# Side-chain edits at the interface of a nanobody with CutA

The target was the periplasmic divalent cation tolerance protein (CutA) from Nitrososphaerota.

Target sequence: MKPVIIVSTFPSKQSVTSIAKLLVKKKLVACVNITKISSVYTWEKKIENRDEYLALFKTTKKINQY

Starting nanobody, numbered sequentially: EVQLVESGGGLVRAGGSLRLSCAASLRSSYLRIVVGGWFRQDPGKEREFVAAILWIGDDTSYPDSVKGRFTISKDNARNAVYLQMNNLKPEDTAVYYCAVLVLNEVLLGMIFYWGQGTQVTVSS

The predicted pose of the binder on its target:
Amino acid sequence: MKPVIIVSTFPSKQSVTSIAKLLVKKKLVACVNITKISSVYTWEKKIENRDEYLALFKTTKKINQY
Amino acid sequence: EVQLVESGGGLVRAGGSLRLSCAASLRSSYLRIVVGGWFRQDPGKEREFVAAILWIGDDTSYPDSVKGRFTISKDNARNAVYLQMNNLKPEDTAVYYCAVLVLNEVLLGMIFYWGQGTQVTVSS
């Protein structure tokens, strides 16, 4: 079984922490690395900058096999 | 790729109940819902996490502010997420957003998709 890293961003620390705990508790991922990031993107024709949370989910593909 | 349609918001007196519904449409076979959820937002503030449910199994998570009053549920066959809100308080007034965390199996990433929001107003 090949390990994978799944990348995601979350709007808040509360949401990433809550969802990461659910996934780890259910053994769908082995661990989650979380860091605060700044994101830059275009929204409504303007350049926006917003703080988000980056999550790296380290798994052996069980999350996909339900 | 993913569309969300929300319903069930409105005006209710304190102590009352509302049930929010959300249906997701996924257009590609390489997309899978991993988490269903609800967030809420006051004007000028960040979206607040309200509830999450794993798409596989029934595990849920709530912040203390709604625990015991709100219940998230799902229907996997219909790709639907629900929020039962009981004993509503004026501080629960907000725009409520349905959210799904979707795994893209080709890109190995998860992205939140959001509904347009539905207003919930709780009067004294």

All structures and binding outcomes described here were computed rather than measured.

## CDR3 and CDR2 contacts

The first step combined D59E in CDR2 with F112S in CDR3 and ranked far lower than the starting design. D59 had formed a salt bridge with target K26, while F112 had rested against target F10 and P11. Serine removed an aromatic ring and glutamate lengthened the acidic side chain, but the variant could not be placed reliably, and neither edit could be blamed alone.

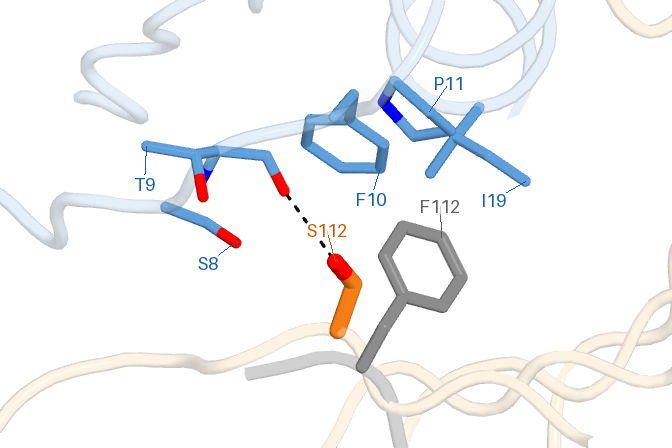
F112S beside target F10 and P11, with the old side chain gray, the new one orange and target residues blue. In every panel, a dashed line is a polar contact in that particular model; the text counts only contacts that most of the models share.

A52V in CDR2 with L101V in CDR3 was also expected to hurt greatly. A52 had touched target I19, and L101 target F10. No dependable complex emerged; valine may have crowded the first site or fallen short at the second.

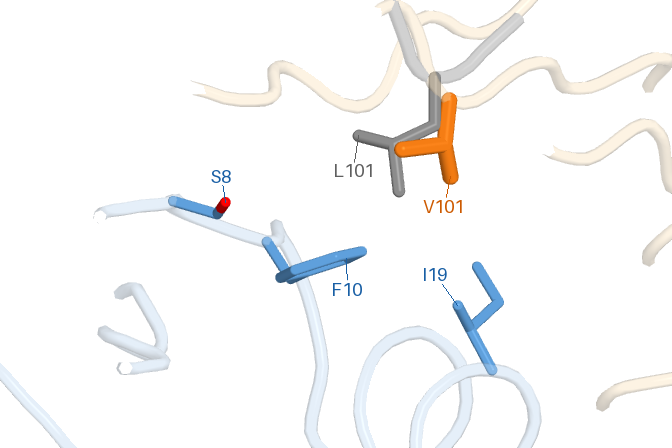
L101V near target S8, F10 and I19.

Pairing L101Y with L103V likewise ranked far below the start. These CDR3 leucines had met target F10 and target I6 and N64, respectively. The new contacts were uncertain, so a poor fit of the larger ring or shorter valine remained conjecture.

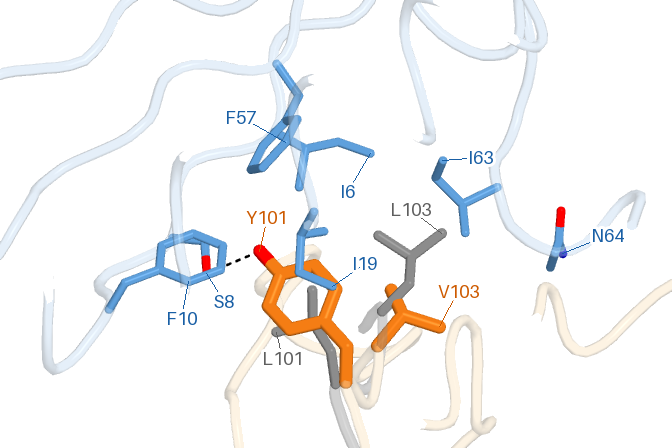
L101Y and L103V among target I6, F10 and N64.

G109R, in CDR3, ranked higher and became the best design so far. Glycine had only grazed target I6 and V7, whereas arginine lay against V7 and hydrogen-bonded to its backbone, although binder M110 lost its packing against target S8. Arginine plausibly suited this target strand because its long side chain could cover a nonpolar residue while donating a hydrogen bond.

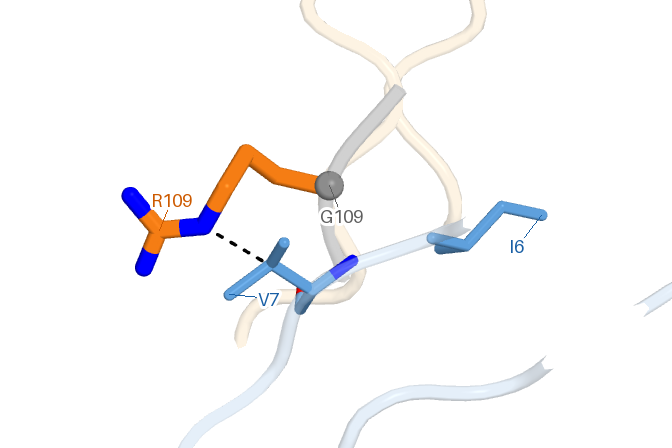
G109R beside target I6 and V7.

## Target Y66 and the CDR3 hydrophobic contacts

The next step added R32L, D59N, T60I and F112M to the G109R design, and the result ranked far lower. R32, in CDR1, had leaned on target Y66 and hydrogen-bonded to its backbone. D59 had paired with target K26, T60 had skimmed target L22, and F112 had covered target F10 and P11. Losing the charges or the ring could have mattered, but no trustworthy arrangement was obtained.

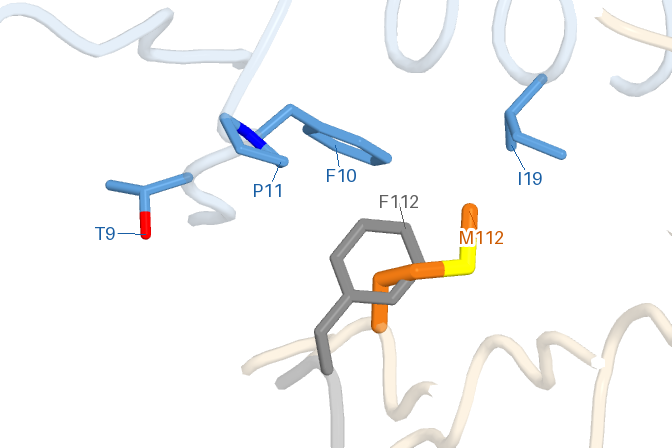
F112M near target F10, P11 and I19.

R32G alone was expected to hurt. Glycine kept neither the hydrogen bond nor the packing with target Y66. Elsewhere, framework F39 lost target P11 and framework F49 lost target Q14 and S15, while binder L54 and F112 gained target L28 and S15, respectively. These scattered changes suggested that R32 helped to position the whole nanobody.

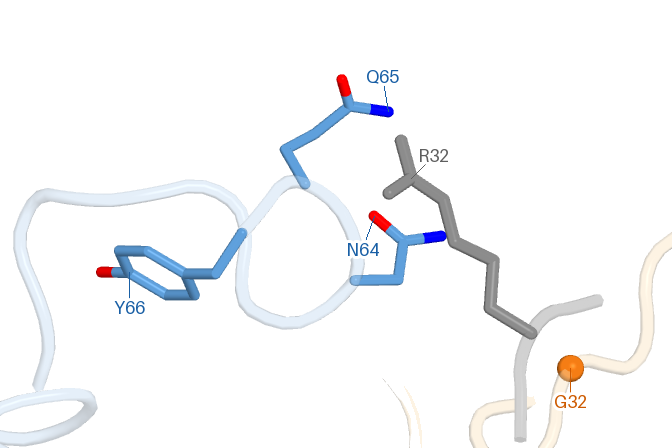
R32G beside target N64, Q65 and Y66.

With I56D and F112Y, the design ranked far below the best so far. Tyrosine preserved the contacts with target F10 and P11, but aspartate in CDR2 gave up the isoleucine's contact with target Y66. Binder A52, L54 and S61 also lost target I19, L23 and L22, respectively. A charge at a hydrophobic contact may have unsettled CDR2, although the edits were not separated.

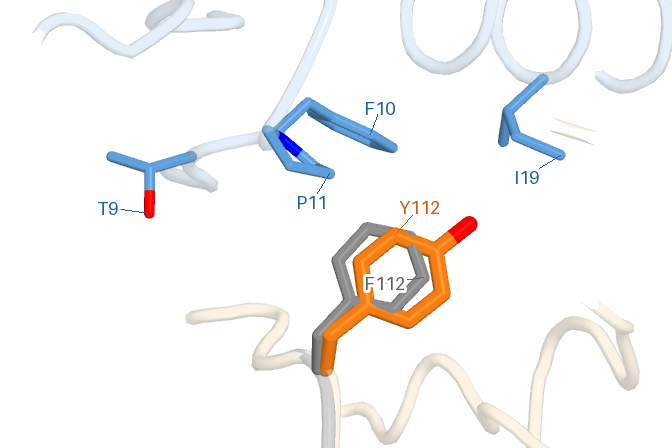
F112Y near target F10, P11 and I19.

R32G together with M110N was expected to hurt severely, and the mode of binding became uncertain. Besides R32's hold on target Y66, this step removed a methionine that had nestled against target I6, F57 and I63, with its backbone bonded to target V7 and S8. Since R32G alone had cost less, the short, polar asparagine probably suited this hydrophobic patch poorly.

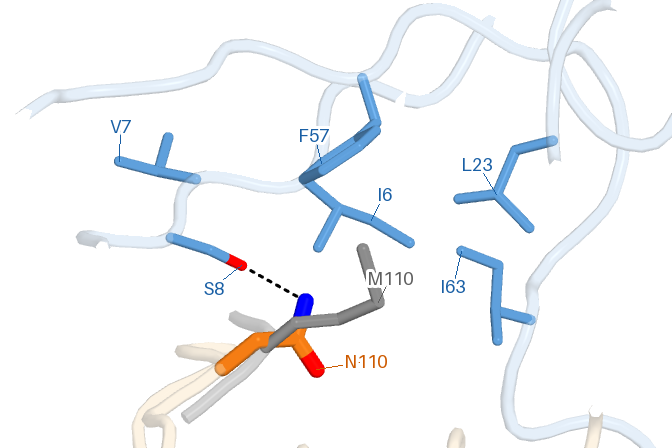
M110N among target I6, F57 and I63.

## The target helix and strands

A step comprising L54Y, T60V, L103I and F112D ranked far lower, leaving the G109R design in place. L54 had contacted L22, L23 and K26 on the target helix, with T60 just reaching L22; L103 had met target I6, and F112 target F10 and P11. Aspartate seemed a poor partner for that nonpolar pair, but without a credible complex the cause was unresolved.

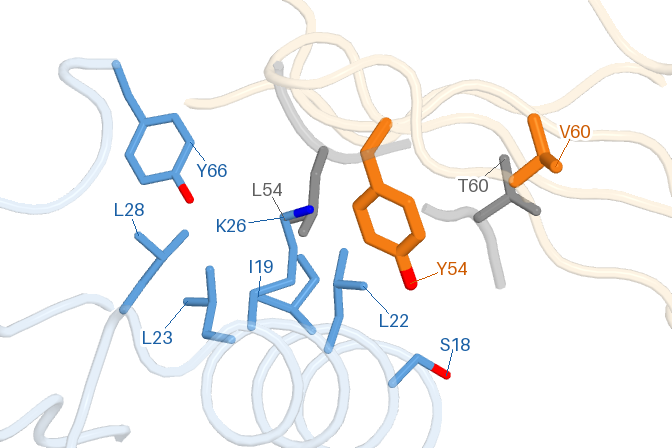
L54Y and T60V near target L22, L23 and K26.

Y30N, S61T, M110F and F112W together ranked higher, and all were carried forward. Position 30, in CDR1, made no stable contact before or after. T61 kept target L22 and added target S18. F110 retained the methionine's contacts with target I6, F57 and I63 and its backbone bonds to target V7 and S8. W112 kept target F10 and exchanged P11 for I19, while binder L101 drew away from F10. Larger aromatic surfaces may have filled these hydrophobic sites better, though no single edit could be credited.

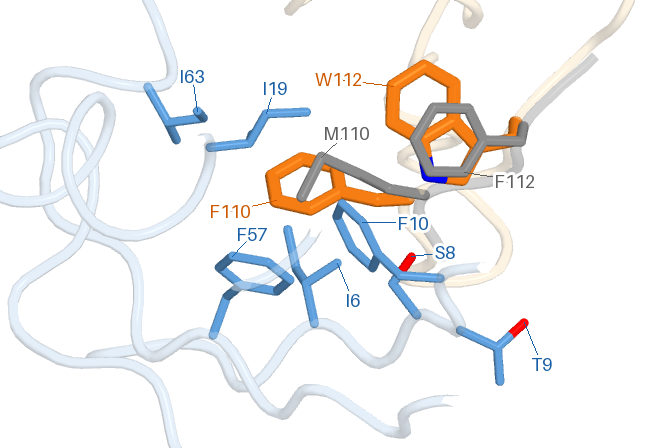
M110F and F112W among target I6, F10, I19, F57 and I63.

Against this new best design, V34L, V35T, L101I and L108I were expected to hurt greatly. In CDR1, L34 kept target Y66 and added L23, while T35 still met target I19. I101 engaged target F10 and I19, and binder W112 gained target P11 and a hydrogen bond to the backbone of target T9. I108 kept target V4 but lost the backbone pairing with target V7. That loss, or threonine's hydroxyl beside a nonpolar residue, may have outweighed the added contacts.

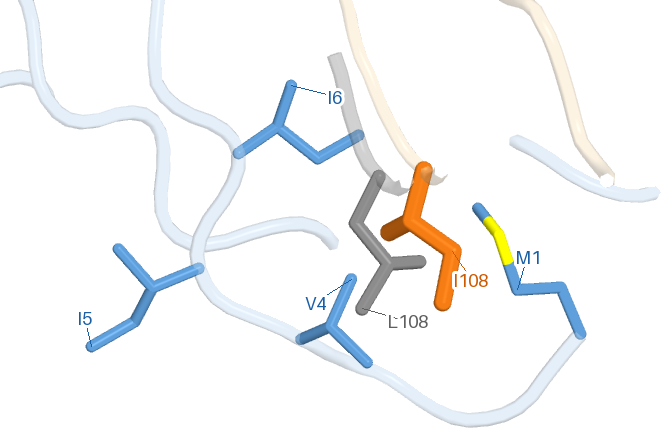
L108I beside target M1, V4, I5 and I6.

L54Y by itself ranked about the same and was not kept. Tyrosine retained target L23 and K26 and traded L22 for L28. Binder L103 gained target I63 and Y66, and binder E105 gained I63, but R32 lost its packing with target Y66 and T61 lost target L22. The gains and losses apparently balanced, suggesting room for a ring here.

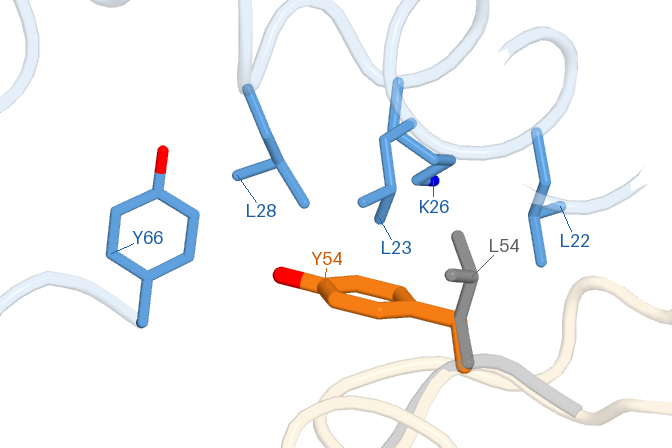
L54Y among target L22, L23, K26 and L28.

## CDR2 and the strand at target I6

W55T with T60S, both in CDR2, was expected to help, and this became the best design so far. Tryptophan had lain against target Y66, which threonine scarcely reached, and position 60 remained at the fringe of target L22. The gains appeared elsewhere: the backbone of binder V34 hydrogen-bonded to target Y66, E105 met target M1, and R109 regained its bond to the backbone of target V7. The smaller side chains may have let the loops settle more favorably.

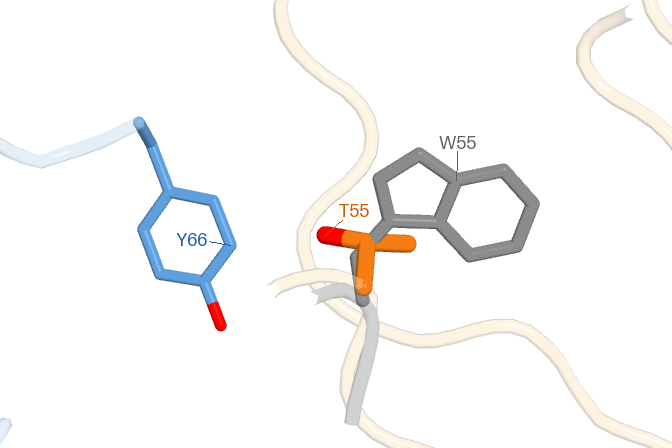
W55T beside target Y66.

L103I ranked lower. Leucine had sat against target I6, whereas isoleucine only brushed target I6, I63 and Y66. Binder V34 lost its bond to target Y66, I56 lost target Q65, and E105 shifted from target M1 to N64. Because the two side chains are isomers, branching nearer the backbone was the likely problem.

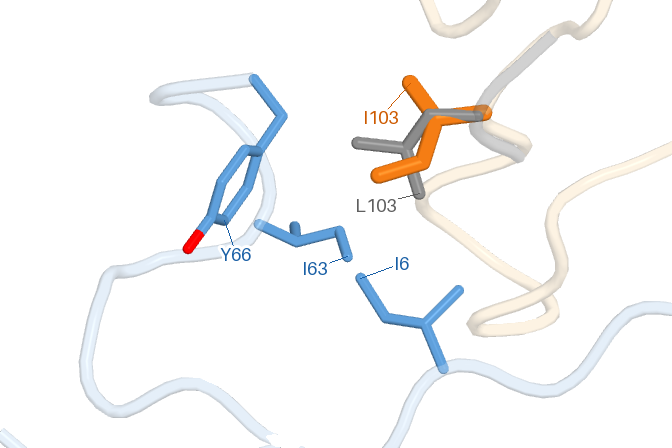
L103I near target I6, I63 and Y66.

T61Y was expected to make little difference, and threonine was retained. Tyrosine kept target S18, gave up L22 and hydrogen-bonded to Q14. Framework F49 exchanged target S18 for I19, and binder L101 recovered target F10. This partly polar stretch of helix seemed to accommodate either side chain.

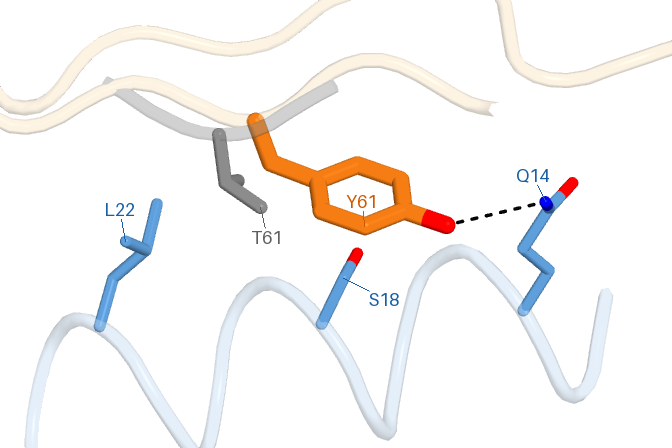
T61Y beside target Q14, S18 and L22.

Combining A52S with T55I gave a design that ranked far lower. S52 still touched target I19, and position 55 remained marginal to target Y66. However, binder V34 lost its bond to Y66, and binder I56 and T61 lost target Q65 and L22, respectively. Either a hydroxyl against the nonpolar I19 or added bulk at position 55 could have displaced CDR2; the local contacts did not distinguish them.

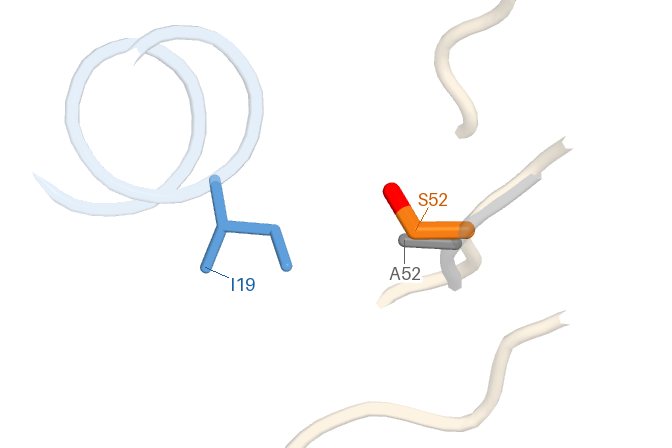
A52S beside target I19.

## The interface as a whole

The best design overall carried Y30N, W55T, T60S, S61T, G109R, M110F and F112W. It ranked far higher than the start, and its interface was predicted with confidence.

Final sequence: EVQLVESGGGLVRAGGSLRLSCAASLRSSNLRIVVGGWFRQDPGKEREFVAAILTIGDDSTYPDSVKGRFTISKDNARNAVYLQMNNLKPEDTAVYYCAVLVLNEVLLRFIWYWGQGTQVTVSS

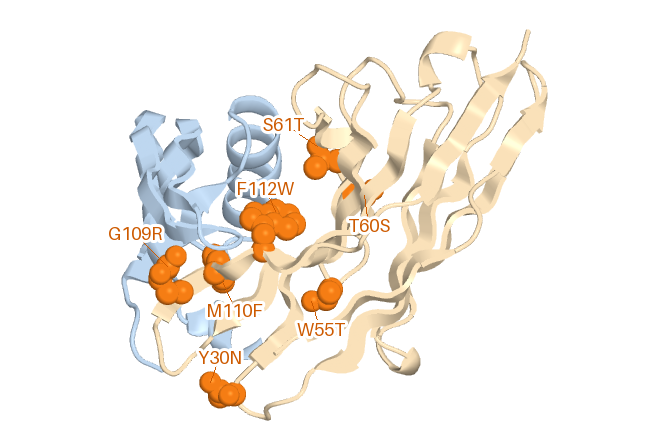
The final complex, with the target pale blue, the binder pale orange and side chains differing from the start as orange spheres.

The predictions favored a CDR3 whose backbone paired with target V7 through positions 108 and 110, supported by arginine at 109, the only edit expected to help when tested alone. Leucine at 103 and phenylalanine at 110 covered target I6, and an aromatic residue at 112 covered target F10. Along the target helix, the favored design placed small, nonpolar V35 and A52 against I19, a large hydrophobic residue at 54 against L23, and D59 opposite K26. Framework F39, F49 and W114 covered the region from target P11 to S18. Binder R32, V34 and I56 held target Y66, with small residues at 55 and 60 on the margins of the interface.

The predictions most directly disfavored glycine at 32 and isoleucine at 103. On the less certain evidence of combined edits, they also argued against breaking the backbone pairing, removing the ring at 112, or introducing polar side chains at the hydrophobic positions 35, 52, 56 and 110.